Interviewer: A lone tyrosine stands out on this target, among arginines and small hydrophobic side chains along its helices. The protein is the plasmid mobilization relaxosome protein MobC from an Actinomycetes bacterium, or possibly one domain of it.

The target sequence is: MTILPVAGDPFRSALGELIRAAGLVRRIGVNLNQAVAKLNATGQRSGDLVPYAAESIRRAERLDAVAEQVRKRLR

Our first template, an 81-residue minibinder, is: MKEKEFKEIRKLQKEVLKKVVKIVEKKGGKKYSKLVKKIIKEFAKKVKKSETSSPQDNLKAFLIVLDGIIKIFIKIIKENK

Structure prediction before any mutation:
């Protein structure tokens, strides 16, 4: 029996959106790291931003893990 | 952090929340859709109420929002067979 996971599987749409949401959260962390680098290059203090960059990236990693759980259920 | 850089981060925060609402509306039913929208409304109120507060307060509040959203996603997966 042929399975059509692309068209008829509601979890495939959710997987794509989870991956994109994780990517956007990662971009927040990257933008925070870029802000830190810019402050450092101009001799300004940046220490308060460093943990938020790392913690944003960790949330992106957790969203990636959720997406992986969804992907495994499609098998 | 400069105002311009923080403005870009706020734009990304809004994009994340918009995508999260879409996912939960499709997969989480009415229960989890209401919970996510409530979390987002509370975040918006905190940001608006403390407009003179630092970007650090915004970033901290957003991490709390992400933690709540991740918990909701995990529950949705557990409840969907």
């Amino acid at each position: 029996m042929t399975i059509l996971p692309v068209a008829g599987d509601p979890f495939r749409s959710a997987l794509g959106e989870l991956i994109r949401a994780a990517g956007l959260v990662r971009r927040i962390g990257v933008n925070l790291n870029q802000a830190v680098a810019k402050l450092n290059a101009t001799g300004q203090r940046s220490g308060d931003l460093v943990p938020y960059a790392a913690e944003s990236i960790r949330r992106a990693e957790r969203l990636d893990a959720v997406a992986e759980q969804v992907r495994k259920r499609l098998r | 952090m400069k105002e311009k850089e923080f403005k870009e981060i706020r734009k990304l925060q809004k994009e994340v929340l918009k995508k999260v609402v879409k996912i939960v509306e499709k997969k989480g039913g009415k229960k989890y859709s209401k919970l996510v929208k409530k979390i987002i409304k509370e975040f918006a109120k905190k940001v608006k109420k403390s407009e003179t507060s630092s970007p650090q307060d915004n970033l901290k509040a957003f991490l709390i929002v992400l933690d709540g959203i991740i918990k909701i996603f995990i529950k949705i997966i557990k409840e969907n067979k």

How do they meet?

Designer: Binder helix 1 runs along the target from Pro10 to Lys38, while helix 3 reaches from that tyrosine, Tyr52, to Arg73. All structures and binding effects here are computed estimates that only experiments could confirm.

Interviewer: Can I order the binder with Lys60Ala and Lys81Asp without worrying about losing binding?

Designer: No, predicted binding drops sharply. In the template, Lys60 rests on target Tyr52, and Lys81 makes a backbone hydrogen bond to target Arg73. The mutant has no reliable docked structure, so I can't tell which mutation matters.

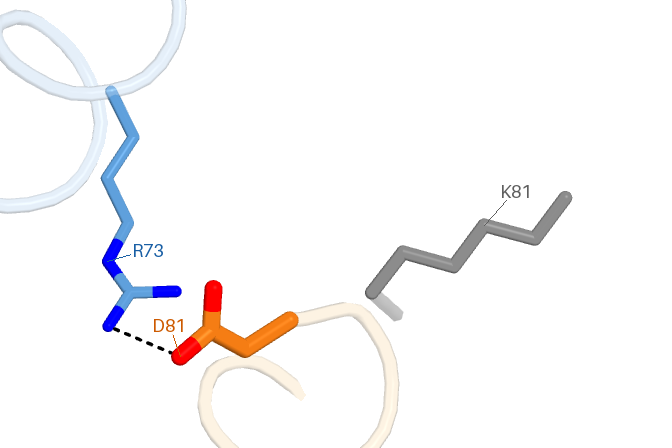
Lys81Asp near target Arg73, with the old side chain gray, the new one orange and target residues blue. Each close-up shows one of several predicted models, with close polar atoms joined by dashes; the text goes by what most predictions agree on, which may be fewer bonds.

Interviewer: Should I prioritize Leu12Tyr with Leu59Tyr?

Designer: No, predicted binding falls steeply. Binder Leu12 lies against target Arg27 and Ile28, and Leu59 against target Leu32 and Tyr52. Larger, hydroxyl-bearing rings may fit poorly, but the mutant's placement is too uncertain to show it.

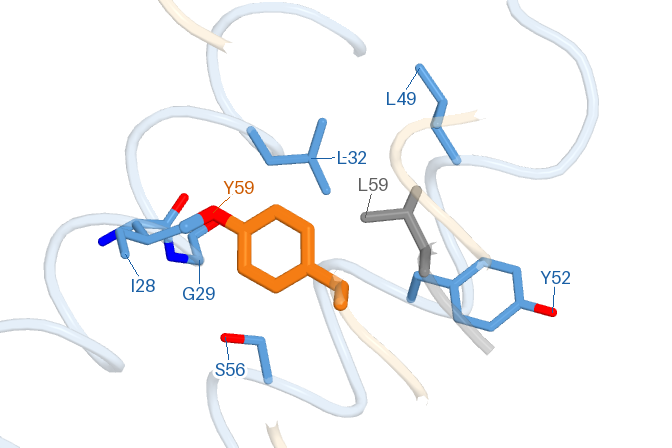
Leu59Tyr among target Ile28, Leu32, Leu49, Tyr52 and Ser56.

Interviewer: Do Glu15Asp and Ile23Thr improve complementarity?

Designer: No, modelled binding is far worse, with no dependable pose. Binder Glu15 only grazes target Leu24, while Ile23 sits against target Glu17 and Leu18. Threonine's hydroxyl may be unwelcome beside that leucine, though aspartate could also destabilize the binder's helix.

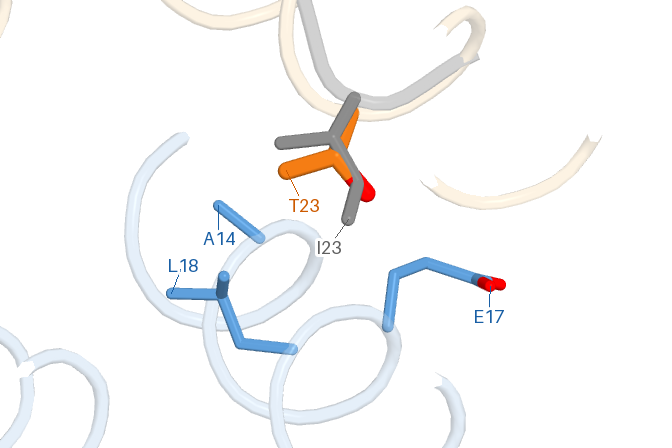
Ile23Thr on the template's pose, beside target Ala14, Glu17 and Leu18.

Interviewer: How would Val16Ile and Leu59Glu change engagement with the target?

Designer: They greatly weaken predicted engagement. Binder Val16 nestles against target Leu24 and Val25, where isoleucine adds bulk, and Glu59 would bring a charge beside target Leu32. Either could be costly, and the mutant doesn't dock convincingly enough to distinguish them.

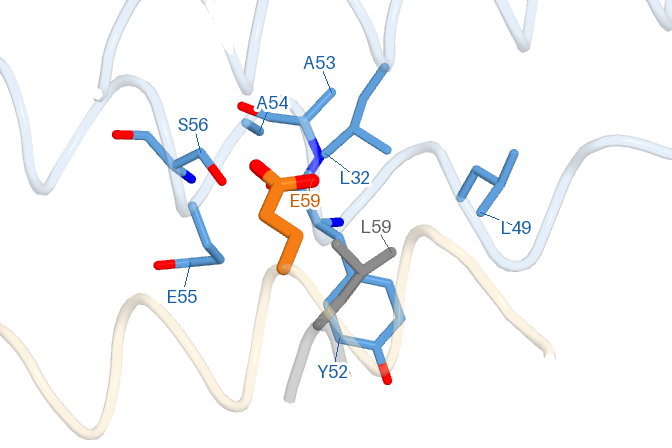
Leu59Glu on the template's pose, near target Leu32, Leu49, Tyr52 and Ser56.

Interviewer: Is Glu15Leu with Leu59Ile safe to order?

Designer: No, binding is expected to drop heavily. Binder position 15 loses its charge, and position 59, against target Leu32 and Tyr52, stays hydrophobic but branches closer to the backbone. No trustworthy complex emerges, and the old contacts don't explain so large a loss.

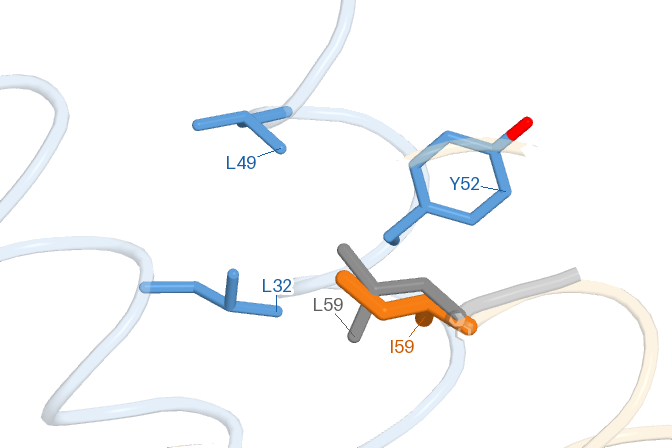
Leu59Ile beside target Leu32, Leu49 and Tyr52.

Interviewer: Do Gln13Asp and Asn80Asp deserve priority?

Designer: No, computed binding falls a long way. Binder Gln13 just brushes target Ile28, while Asn80 touches target Phe11 and makes a backbone hydrogen bond to target Arg73. Charges beside those hydrophobic residues may be unfavorable, but there is no credible pose to check.

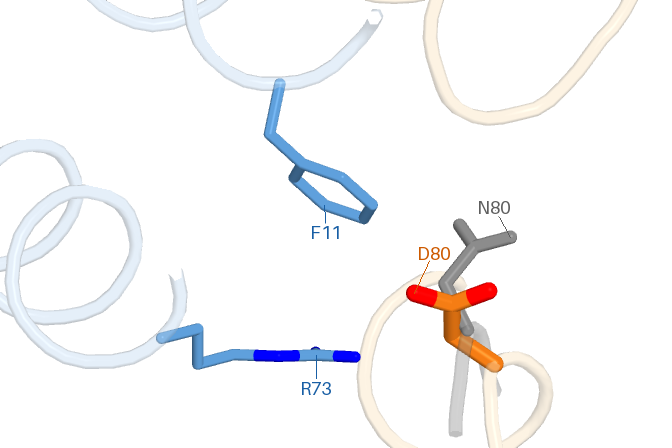
Asn80Asp on the template's pose, with target Phe11 and Arg73.

Interviewer: Do Ile23Val and Lys26Leu make the surfaces more complementary?

Designer: Yes, predicted binding improves. Binder Val23 keeps the isoleucine's contacts with target Glu17 and Leu18. Lys26 hardly reached target Ser13, whereas Leu26 settles onto target Pro10, Ser13 and Ala14. Binder Phe73 also gains target Val66, and binder Ile77 gains target Gln69. Covering that largely nonpolar patch plausibly helps, though the mutations share the credit. This mutant becomes the template.

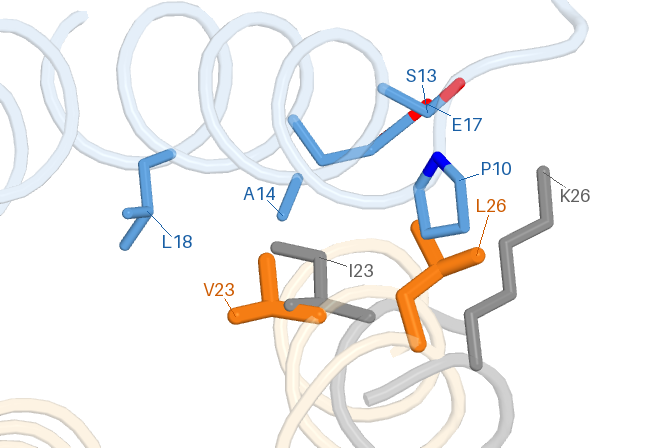
Ile23Val and Lys26Leu against target Pro10, Ser13, Ala14, Glu17 and Leu18.

Interviewer: What would Leu12Asp and Lys60Ala do to engagement?

Designer: They weaken it severely in the prediction, leaving no reliable pose. Binder Leu12 covers target Ile28 and part of Arg27, which a short, charged aspartate would probably do badly. Ala60 also offers target Tyr52 less surface, so the cause stays open.

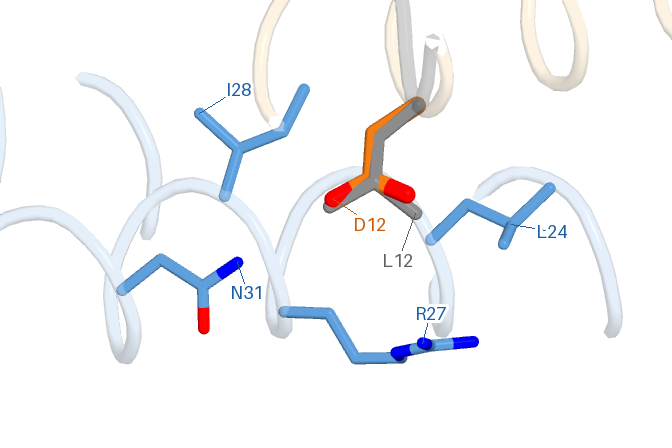
Leu12Asp on the template's pose, near target Leu24, Arg27, Ile28 and Asn31.

Interviewer: Can I order Lys19Ala with Lys27Leu without risking binding?

Designer: Yes, predicted binding improves. Binder Lys19 forms a salt bridge with target Glu17 and touches target Ala21 and Leu24, but it also presses against the like-charged target Arg20. Ala19 touches only Ala21. Its neighbors take over: binder Lys22 pairs with target Glu17, and binder Glu15 pairs with target Arg20 and leans on Leu24.

Meanwhile, binder Leu27 keeps the lysine's contacts with target Phe11 and Ala14 and adds Pro10. Better charge pairing and hydrophobic coverage probably outweigh binder Leu63 losing target Arg59. Both mutations join the template.

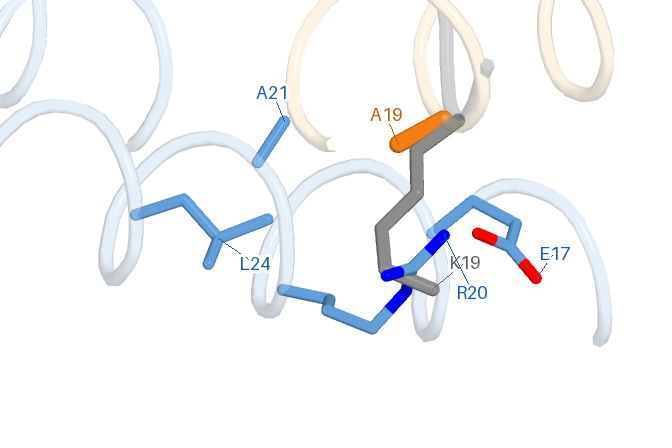
Lys19Ala facing target Glu17, Arg20, Ala21 and Leu24.

Interviewer: Should Val16Ile with Gln56Trp be high on my list?

Designer: No, predicted binding falls. Binder Ile16 meets target Leu24 and Val25, as valine does. Trp56 keeps target Leu49 and Tyr52 but loses the glutamine's contact with Asp48. Among other shifts, binder Glu15 leaves target Leu24 and binder Phe62 leaves target Ile28. The added bulk may nudge the helices out of place, so the template stays.

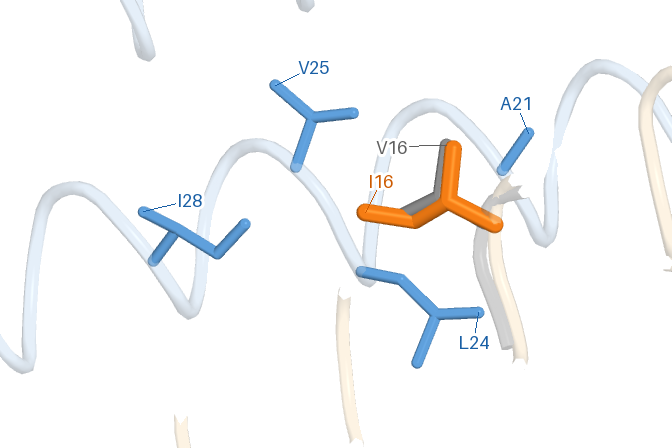
Val16Ile beside target Ala21, Leu24, Val25 and Ile28.

Interviewer: Do Ile9Leu and Glu79Asp give a better fit?

Designer: No, computed binding is essentially unchanged. Binder Ile9 contacts target Asn31 and Leu32, and Leu9 moves to target Ile28, apparently an even trade. Binder position 79 has no lasting contact with either side chain. Neither mutation is kept.

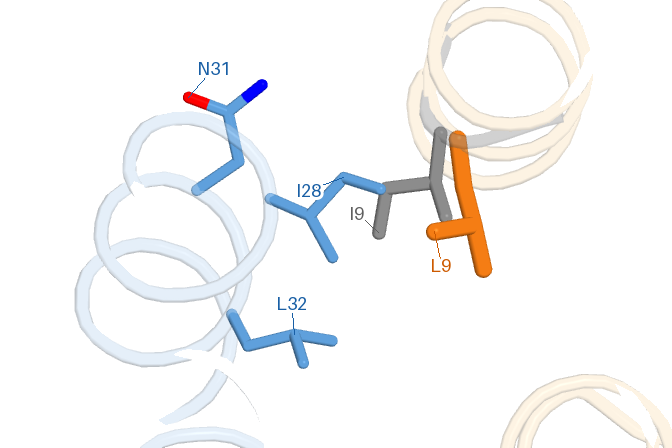
Ile9Leu near target Ile28, Asn31 and Leu32.

Interviewer: How would Leu59Tyr and Ile77Glu affect engagement?

Designer: They weaken predicted engagement dramatically. Binder Tyr59 keeps target Leu32 and Tyr52, adding Ile28 and a hydrogen bond to Ser56. Glu77 retains the backbone bond to target Arg73 and gains a salt bridge there, but gives up isoleucine's packing against target Val66, Gln69 and Val70. Helix 1 also loses contacts with target Pro10, Glu17 and Leu24. New polar bonds seem a poor exchange for that packing, although either mutation could be responsible.

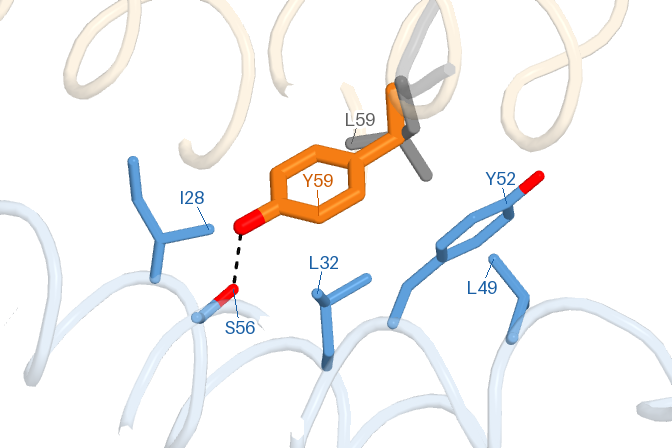
Leu59Tyr with target Ile28, Leu32, Leu49, Tyr52 and Ser56.

Interviewer: Could I order Glu15Gln with Leu59Gly and keep binding?

Designer: Yes, predicted binding holds about steady, though the template stays. Binder Gln15 remains on target Leu24 but loses the salt bridge to Arg20. Gly59 loses target Leu32 and scarcely reaches Tyr52. The contacts don't explain this tolerance, but it suggests neither that salt bridge nor the leucine is essential.

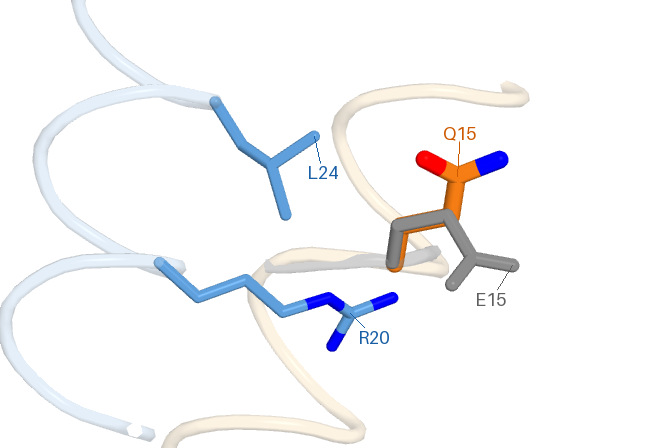
Glu15Gln beside target Arg20 and Leu24.

Interviewer: Is there reason to prioritize Val20Asp with Ile77Met?

Designer: Not particularly, since expected binding barely changes. Binder Val20 only skims target Ala21, and Asp20 skims target Ala21 and Leu63. Met77 trades target Val66 for packing against Arg73, while keeping Gln69, Val70 and the backbone bond. Methionine seems to preserve the coverage that glutamate gave up. Neither mutation carries forward.

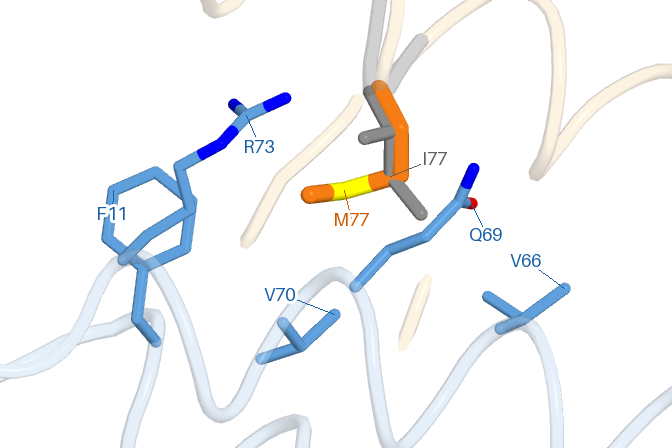
Ile77Met among target Phe11, Val66, Gln69, Val70 and Arg73.

Interviewer: Do Lys60Ala and Ile74Leu improve complementarity?

Designer: Not enough to matter, as modelled binding stays level and so does the template. Binder Ala60 still reaches target Tyr52. Leu74 rests on target Val66, where isoleucine only brushes Arg62 and Val66, and binder Leu63 regains target Arg59. This points toward Lys81Asp and Leu12Asp as the trouble in the earlier Lys60Ala mutants, unless Leu74 is compensating here.

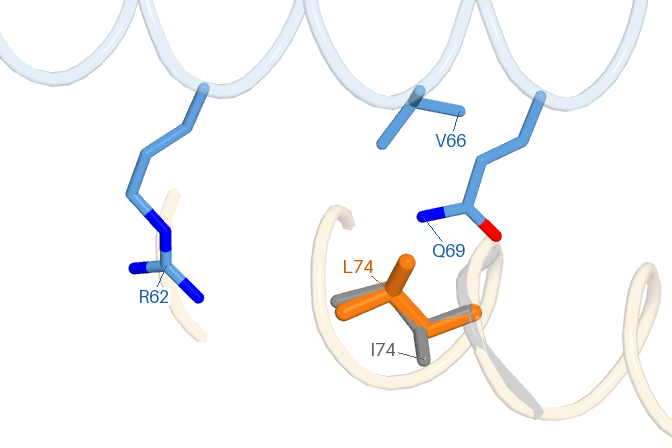
Ile74Leu near target Arg62, Val66 and Gln69.

Interviewer: How would engagement respond to Lys22Arg and Leu59Phe?

Designer: It is predicted to stay much the same. Binder Arg22 keeps the salt bridge to target Glu17 but comes close to the positive target Arg20. Phe59 retains target Leu32 and Tyr52 and adds Leu49. With both glycine and phenylalanine tolerated at binder position 59, size alone can't explain the earlier losses. The template is unchanged.

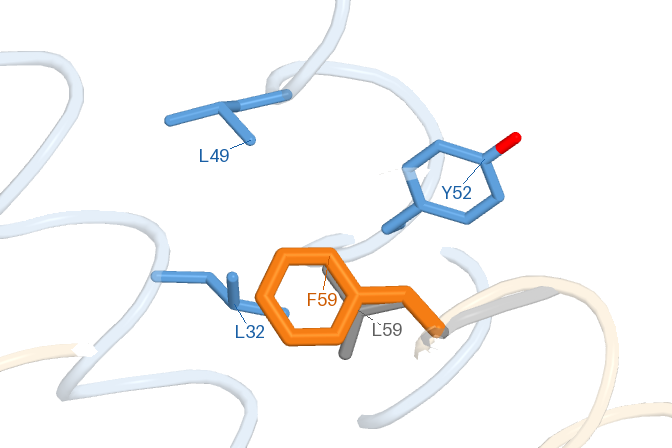
Leu59Phe against target Leu32, Leu49 and Tyr52.

Interviewer: Can I order Gln56Lys with Lys78Gln without losing binding?

Designer: Yes, predicted binding should hold, with no gain to keep. Binder Lys56 retains the glutamine's contacts with target Asp48 and Tyr52, loses Leu49, and shows no salt bridge despite the nearby acid. Binder position 78 makes no steady contact before or after.

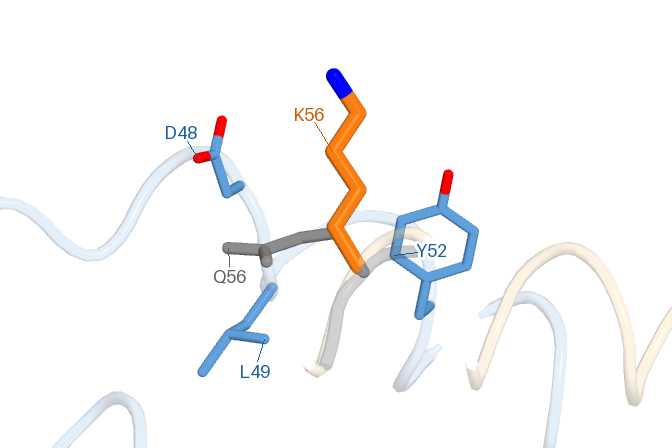
Gln56Lys beside target Asp48, Leu49 and Tyr52.

Interviewer: Which design comes out best overall?

Designer: The template carrying Lys19Ala, Ile23Val, Lys26Leu and Lys27Leu. It has a confidently modelled interface and is predicted to bind far better than the starting design.

Its sequence is: MKEKEFKEIRKLQKEVLKAVVKVVELLGGKKYSKLVKKIIKEFAKKVKKSETSSPQDNLKAFLIVLDGIIKIFIKIIKENK

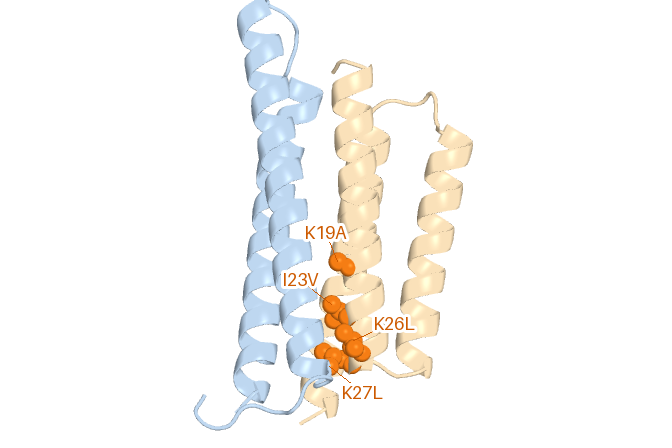
The final complex, with the target pale blue, the binder pale orange and side chains that differ from the start as orange spheres.

Interviewer: So what does this target want from a binder?

Designer: The predictions favor hydrophobic coverage with charges placed around it. On binder helix 1, that means leucines at 26 and 27 over the target patch from Pro10 to Ala14, Val23 against target Leu18, and Ile9, Leu12 and Val16 along the target surface from Leu24 to Leu32. They also favor a small residue at binder position 19, with Lys22 pairing with target Glu17 while avoiding target Arg20.

On helix 3, binder Gln56, Leu59, Lys60 and Leu63 surround target Tyr52, with some room for substitution. Binder Phe62, Leu66, Ile70 and Phe73 supply further packing, and Asp67 pairs with target Arg59 and Arg62, though none of these is tested by mutation. Binder position 77 seems to need a nonpolar side chain, such as isoleucine or methionine, over target Val70.

The predictions argue against acids at binder positions 12, 59 and 77, new aspartates at 80 and 81, tyrosine at 59, and extra bulk at 16 or 56. Each warning comes from paired mutations, so it marks a risk without establishing the cause.